The starting design is a nanobody directed at a TfoX N-terminal domain-containing protein from Hyphomicrobiales. Every structure and every change in binding described here comes from computation, not measurement.

Target: MTARKPTSAAPEAETRLYAAAVAATEGCELKGATMPYTSINGNMYSFLDKNGVVAIRLGEAERVELGQIGGEPYVHESGAAMKEYMSLPSSILADGKSAAGWLTRSLAFAATLKPKATARSKKA

Starting design: EVQLVESGGGLVQAGESLRLSCAASGSIGRIYAMGWYRQPPGKQREGVAAITSSGYTRYAESVKGRFAISKANAKNTVYLQMNSLRPEDTAVYYCKVFSKNGDYWGQGTQVTVSS

Predicted complex (target, then binder):
Amino acid sequence: MTARKPTSAAPEAETRLYAAAVAATEGCELKGATMPYTSINGNMYSFLDKNGVVAIRLGEAERVELGQIGGEPYVHESGAAMKEYMSLPSSILADGKSAAGWLTRSLAFAATLKPKATARSKKA
Amino acid sequence: EVQLVESGGGLVQAGESLRLSCAASGSIGRIYAMGWYRQPPGKQREGVAAITSSGYTRYAESVKGRFAISKANAKNTVYLQMNSLRPEDTAVYYCKVFSKNGDYWGQGTQVTVSS
Repeated sequence: MTARKPTSAAPEAETRLYAAAVAATEGCELKGATMPYTSINGNMYSFLDKNGVVAIRLGEAERVELGQIGGEPYVHESGAAMKEYMSLPSSILADGKSAAGWLTRSLAFAATLKPKATARSKKA
Repeated sequence: EVQLVESGGGLVQAGESLRLSCAASGSIGRIYAMGWYRQPPGKQREGVAAITSSGYTRYAESVKGRFAISKANAKNTVYLQMNSLRPEDTAVYYCKVFSKNGDYWGQGTQVTVSS
């Protein structure tokens, strides 16, 4: 593998799986270089950390549901608690349809959050 | 090119209902989500409800059980049914459309709930 330009610090397999999950999810746009992520209204709602863990932001009911199938509250490598974030189990990330379903739920949750003042678009 | 036409706002008494609608037209592209937001007097705009193209819905906690978001089949129209209205629901309500061609805000419609 001599021609590939690195775009993420994470392992290659998880980078591909996350990118594929985002591409399969309507309305998700992959952003970032070193840390790939998604956002809506300026609010980040998913990302891939350097250890290959995908974290997603969810409402309380969805966090409980994901926790029952292997998700865990996400704590950033820096030690910072990431409020509302859960790890996405690797078995779900590997199943593109399942991963897209969870990203859709995360997108909808983030769309109800307060829009950031720096959100890109404004149209009348 | 893109227009969002909001309607259905007005003055109502506490406990009554209103139905807002927002129709998107023009070169808007494929819509992947639509939402309602509101700006209460003296406050920042906040999210109220969102619906994805696949039909998945989410609500702000303050409106759960009272408000329902929906969309018209094969139309670029989103609705907000607002039941059991309270004075704290008083705000300018904005629709927002999320599409491949960009995100678009409506101009807003006033909802005023008197006690």

Residues are numbered sequentially along each chain, not by an antibody scheme. In the binder's CDR1, Arg30 forms a salt bridge with target Glu26, and Tyr32 rests against the same loop. CDR2 lies along the target helix bearing Thr104, Ala108 and Phe109, and also reaches Glu26 and Glu62. In CDR3, Lys96 hydrogen-bonds to target Asn41, with Phe98 alongside. The framework takes part too: Tyr37 hydrogen-bonds to target Asn41 and the Ala111 backbone, and joins binder Trp105 against target Pro115.

Binder Tyr32 touches target Glu26, Gly27 and Leu107, while binder Ser53 hydrogen-bonds to Glu26. Could you tell me whether mutating tyrosine 32 to glutamine and serine 53 to histidine improves affinity?

No, predicted affinity drops sharply, and the variant cannot be placed reliably on the target. Losing a ring at 32 or crowding a small hydrogen-bonding site at 53 could be responsible. The starting design remains the reference, the best design so far, on which each variant is built.

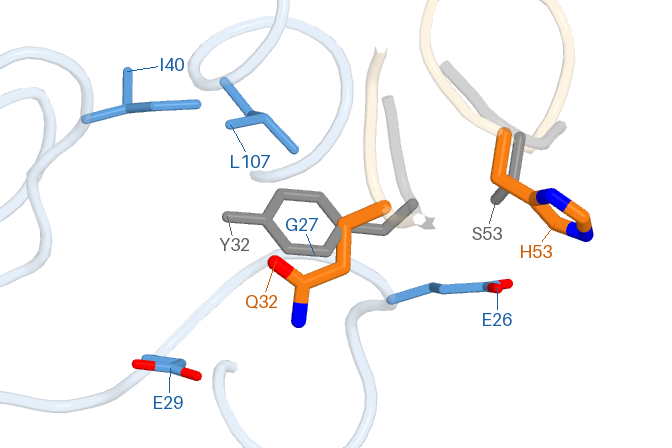
Tyrosine 32 to glutamine and serine 53 to histidine near target Glu26, Gly27 and Leu107, with old side chains gray, new ones orange and target residues blue. Throughout, dashed lines are the polar contacts of just the one model drawn; the description keeps to bonds found in a majority of the models.

Would you expect tyrosine 32 to histidine, alone at that same patch of target Glu26, Gly27 and Leu107, to loosen the binder's hold?

No, the predicted hold tightens, and this variant becomes the reference. His32 stays against Glu26 and Gly27 but no longer reaches Leu107. A smaller, polar ring may suit this acidic loop, although no new contact accounts for the gain.

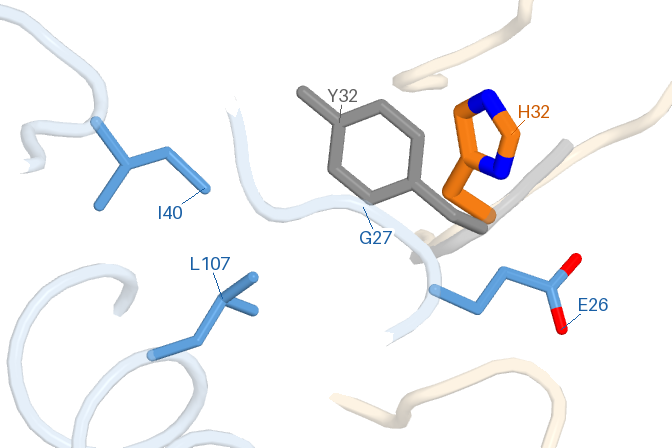
Tyrosine 32 to histidine beside target Glu26, Gly27, Ile40 and Leu107.

In CDR3, Asp103 lies against target Ser121 and shares a backbone-to-backbone hydrogen bond with target Lys122. Does aspartate 103 to histidine impair binding?

Yes, computed binding is severely impaired, and no dependable pose emerges. Histidine could in principle make the same backbone bond, so the side chain probably matters. A short, negative one plausibly suits a target stretch carrying Arg120 and Lys122.

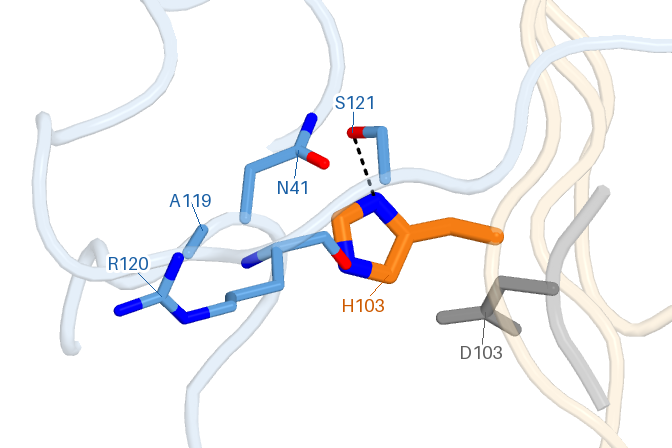
Aspartate 103 to histidine with target Asn41, Ala119, Arg120 and Ser121.

Next to Asp103, binder Tyr104 leans on target Lys122. Is aspartate 103 to asparagine, together with tyrosine 104 to asparagine, a gain, a loss or neutral for binding?

It is a large predicted loss, with the binder's placement left uncertain. Asparagine keeps roughly the shape of aspartate but removes its charge, and at 104 it replaces a ring that can lie along lysine's carbon chain. Either change could be costly, and this variant cannot separate them.

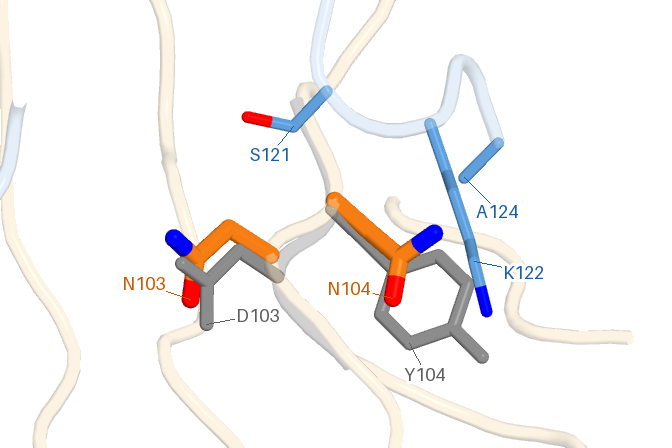
Aspartate 103 to asparagine and tyrosine 104 to asparagine, overlaid on the reference pose near target Ser121, Lys122 and Ala124.

In CDR2, Arg58 forms a salt bridge with target Glu62 and touches Ala108 and Phe109, while Gly102 in CDR3 has no consistent contact. How does arginine 58 to tyrosine, with glycine 102 to alanine, stack up against the reference?

It comes out ahead in predicted binding, and both mutations carry forward. Tyr58 gives up the salt bridge but covers target Gly59, Glu62, Ala108, Phe109 and Thr112, and Ala102 meets target Lys122. Elsewhere, binder Tyr37 gains contact with Thr112 and a hydrogen bond to the target's Leu113 backbone, binder Ala50 reaches target Ala111, and binder His32 leaves Glu26. Broader packing on the helix or a less flexible CDR3 may help, but neither mutation can take sole credit.

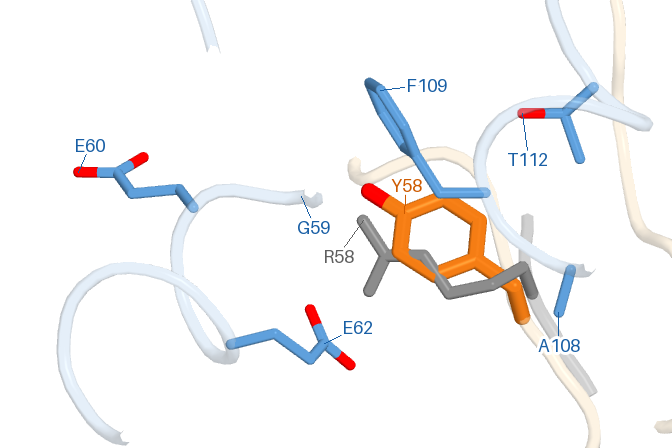
Arginine 58 to tyrosine among target Gly59, Glu62, Ala108, Phe109 and Thr112.

Asn101 in CDR3 makes a backbone hydrogen bond to target Arg120. If we mutate asparagine 101 to serine, does the binder hold on any differently?

Not really; the modelled hold is about the same, and the reference keeps Asn101. Ser101 has no lasting contact with the target, which suggests that this hydrogen bond contributes little.

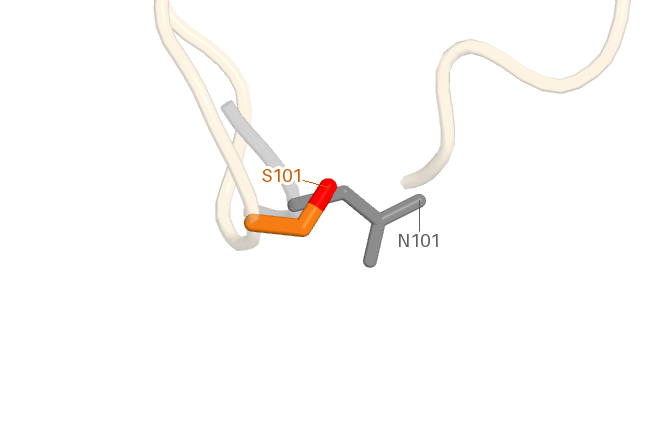
Asparagine 101 to serine, with no target residue near enough to show.

Phe98 in CDR3 nestles against target Ile40, Asn41 and Ala111. May I ask whether phenylalanine 98 to glutamate improves affinity?

No, computed affinity falls steeply. Glu98 still touches Ile40 and Asn41 and even hydrogen-bonds to the latter, but it loses Ala111. The new bond probably cannot repay the cost of putting a charge where a hydrophobic ring covers a partly nonpolar patch.

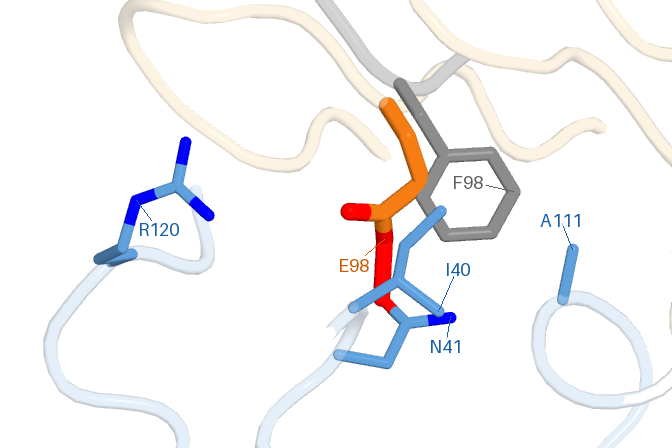
Phenylalanine 98 to glutamate with target Ile40, Asn41, Ala111 and Arg120.

Ser54 in CDR2 only grazes target Glu26 and Thr104. Would you expect serine 54 to aspartate, combined with phenylalanine 98 to tyrosine at the target's Ile40 patch, to loosen the hold?

Yes, the predicted hold loosens greatly, and no trustworthy arrangement of the complex is found. Asp54 might repel Glu26, or the added hydroxyl at 98 might lack room. Because the mutations come together, the cause stays open.

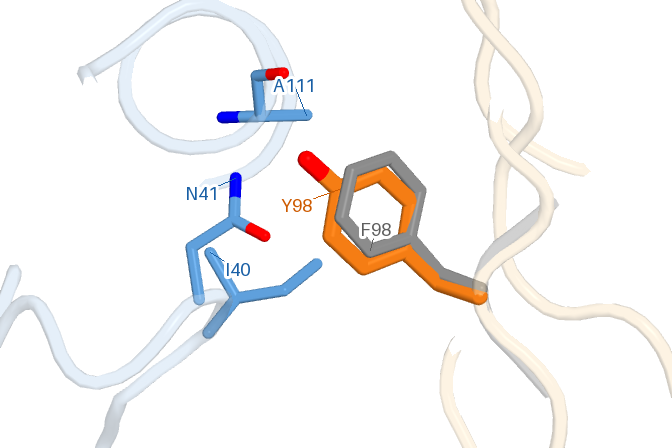
Phenylalanine 98 to tyrosine, overlaid on the reference pose beside target Ile40, Asn41 and Ala111.

Binder Ala102 sits against target Lys122. Does alanine 102 to proline impair binding?

Yes, predicted binding suffers badly. Pro102 keeps no regular contact, and the binder shifts on the target. Framework Leu4 loses target Ala124, while binder Tyr37 loses both Thr112 and its bond to the Leu113 backbone. Unlike glycine or alanine, proline locks its backbone into a ring, which may reshape CDR3 enough to disturb distant contacts.

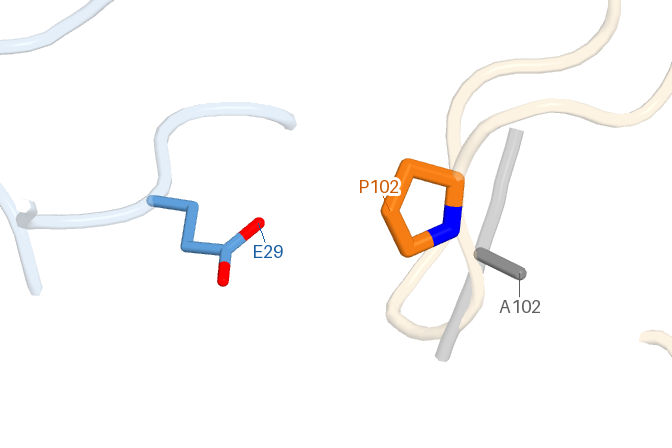
Alanine 102 to proline near target Glu29, with the reference overlaid on the variant's pose.

In the reference, Phe98 covers target Ile40, Asn41 and Ala111, and Asp103 touches target Ser121 while pairing its backbone with those of Arg120 and Lys122. Would you call phenylalanine 98 to tryptophan plus aspartate 103 to glutamine a gain, a loss or neutral?

A heavy loss is predicted, and the pose is too uncertain to read contacts from. Tryptophan may be too bulky, and glutamine removes a negative charge beside basic target residues. Either could explain the result.

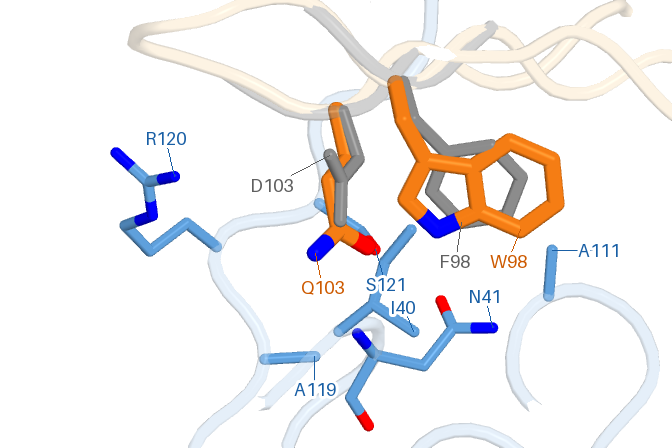
Phenylalanine 98 to tryptophan and aspartate 103 to glutamine, overlaid on the reference pose with target Ile40, Asn41, Ala111, Arg120 and Ser121.

How does phenylalanine 98 to serine, which replaces the ring lying on target Ile40, Asn41 and Ala111, compare with the reference?

It falls behind in computed binding, though less drastically than the glutamate variant. Ser98 touches Ile40 and hydrogen-bonds to Asn41 but does not reach Ala111. Again a polar bond seems a poor trade for the ring's packing, with serine perhaps spared the extra cost of burying a charge.

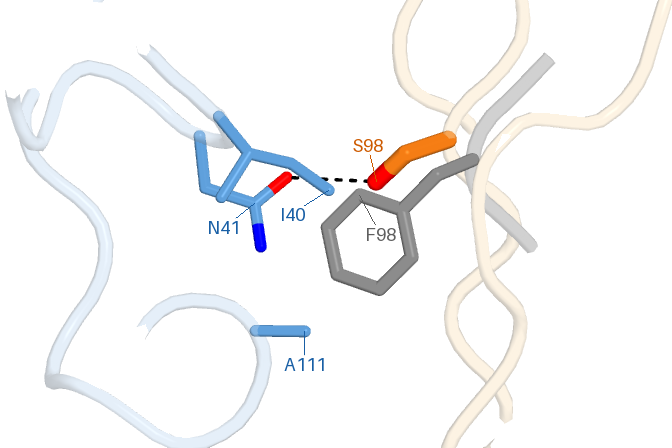
Phenylalanine 98 to serine beside target Ile40, Asn41 and Ala111.

If we mutate asparagine 101 to aspartate, at the binder position whose backbone bonds to target Arg120, does the hold change?

Not appreciably, according to the prediction, so the reference stands. Asp101 keeps the backbone bond but forms no salt bridge with the arginine. Together with the serine variant, this suggests that the side chain here has little part in the interface.

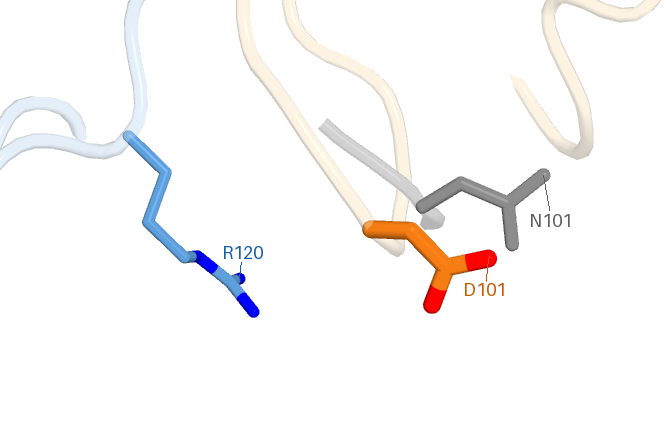
Asparagine 101 to aspartate next to target Arg120.

Ala50 in CDR2 rests on target Ala111. Can you tell me whether alanine 50 to methionine improves affinity?

No, expected affinity is far lower, and the binder finds no convincing position. Two alanines in contact imply a narrow gap, so the long methionine probably collides with the target helix, even though it is also nonpolar.

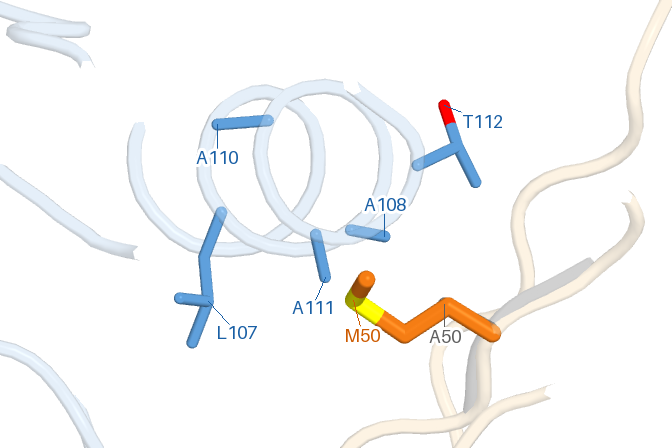
Alanine 50 to methionine, overlaid on the reference pose near target Leu107, Ala108, Ala111 and Thr112.

Binder Tyr58 spans target Gly59, Glu62, Ala108, Phe109 and Thr112. Would you expect tyrosine 58 to histidine to loosen the hold?

No, the modelled hold tightens, and His58 enters the reference. It keeps Ala108, Phe109 and Thr112 while letting go of Gly59 and Glu62, and binder Asn101 loses its backbone bond to target Arg120. These contacts alone do not explain the gain. Possibly a compact ring preserves the useful helix packing without pressing against Glu62.

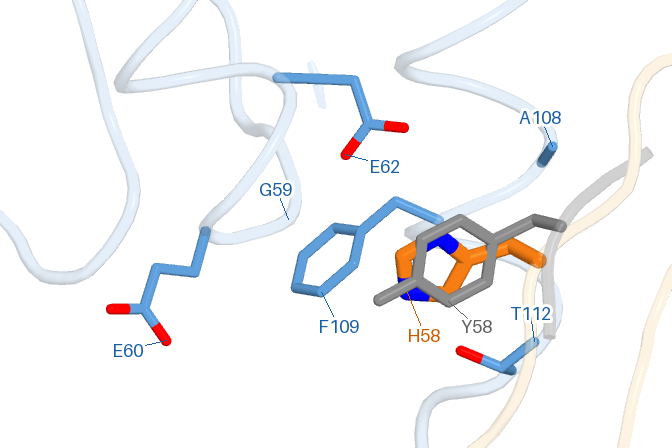
Tyrosine 58 to histidine among target Gly59, Glu62, Ala108, Phe109 and Thr112.

Ala33 in CDR1 just brushes target Leu107. Does alanine 33 to proline impair binding?

Yes, predicted binding is much weaker. Pro33 makes only glancing contact with target Glu26, Thr104 and Leu107, and the binder settles differently. Its Gln44, Ala50 and Thr52 pick up target Pro115, Ala108 and Arg105, respectively. However, binder Arg30 loses its salt bridge with Glu26, His32 leaves Gly27, and Tyr37 loses its bond to the Ala111 backbone. Proline likely distorts the backbone that positions CDR1.

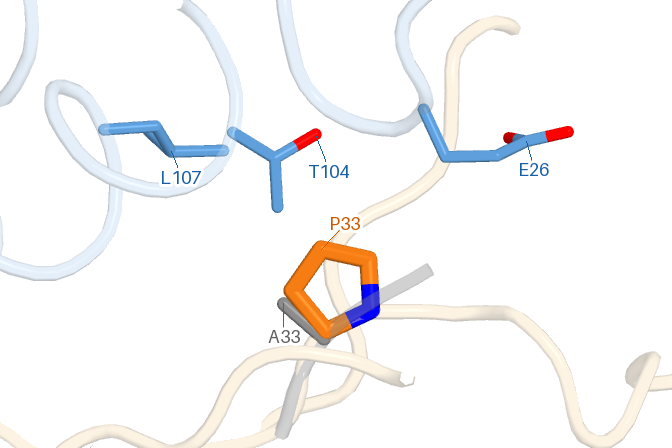
Alanine 33 to proline near target Glu26, Thr104 and Leu107, with the reference overlaid on the variant's pose.

Binder Tyr104 now lies against target Lys122 and Ala124. Does tyrosine 104 to arginine count as a gain, a loss or neutral?

It is a loss in computed binding, so the tyrosine stays. Arg104 makes no stable contact with the target. The ring's packing is gone, and a positive charge is probably unwelcome beside this lysine-rich tail.

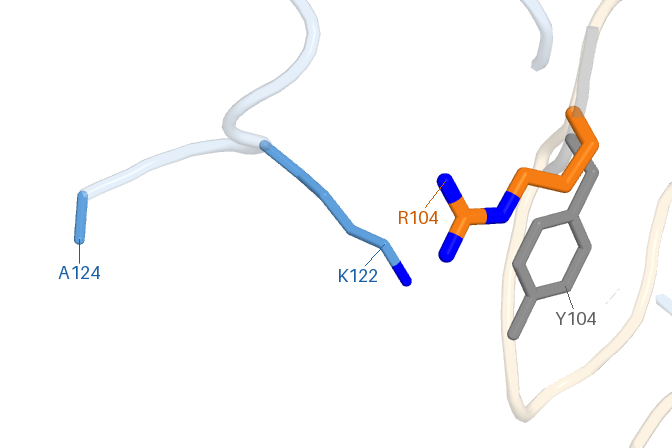
Tyrosine 104 to arginine with target Lys122 and Ala124.

Which design comes out best overall?

It is the one carrying tyrosine 32 to histidine, arginine 58 to histidine (by way of tyrosine) and glycine 102 to alanine. Its predicted binding is far better than that of the starting design, and its interface is modelled with confidence.

Final design: EVQLVESGGGLVQAGESLRLSCAASGSIGRIHAMGWYRQPPGKQREGVAAITSSGYTHYAESVKGRFAISKANAKNTVYLQMNSLRPEDTAVYYCKVFSKNADYWGQGTQVTVSS

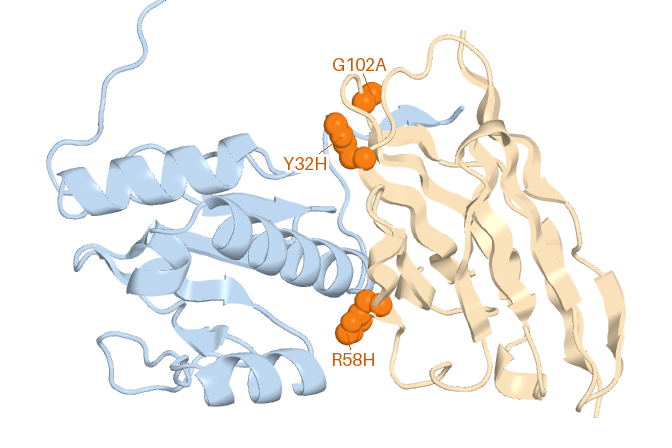
The whole final complex, with the target pale blue, the binder pale orange and the side chains that differ from the start as orange spheres.

What, then, does this target want from a binder?

The predictions favor compact rings at two binder positions: histidine at 32, against target Glu26 and Gly27, and histidine at 58, against Ala108, Phe109 and Thr112. They favor phenylalanine at 98 over target Ile40 and Asn41, and a small side chain at 50 opposite Ala111. Around these, binder Arg30 and Ser53 engage target Glu26, Tyr56 bonds to Glu62, and Tyr37 and Lys96 bond to Asn41.

Along the target's basic tail, the favored binder has alanine at 102, aspartate at 103 and tyrosine at 104. In the final model, Asp103 and Trp105 pair with the tail's backbone, and Asp103 also forms a salt bridge with target Arg120. Binder position 101 is tolerant, accepting serine or aspartate with little predicted change.

The predictions argue against proline at 33 or 102, bulk at 50, a positive charge at 104 and giving up the aspartate at 103. They also disfavor trading the ring at 98 for a polar side chain, even one that adds a hydrogen bond.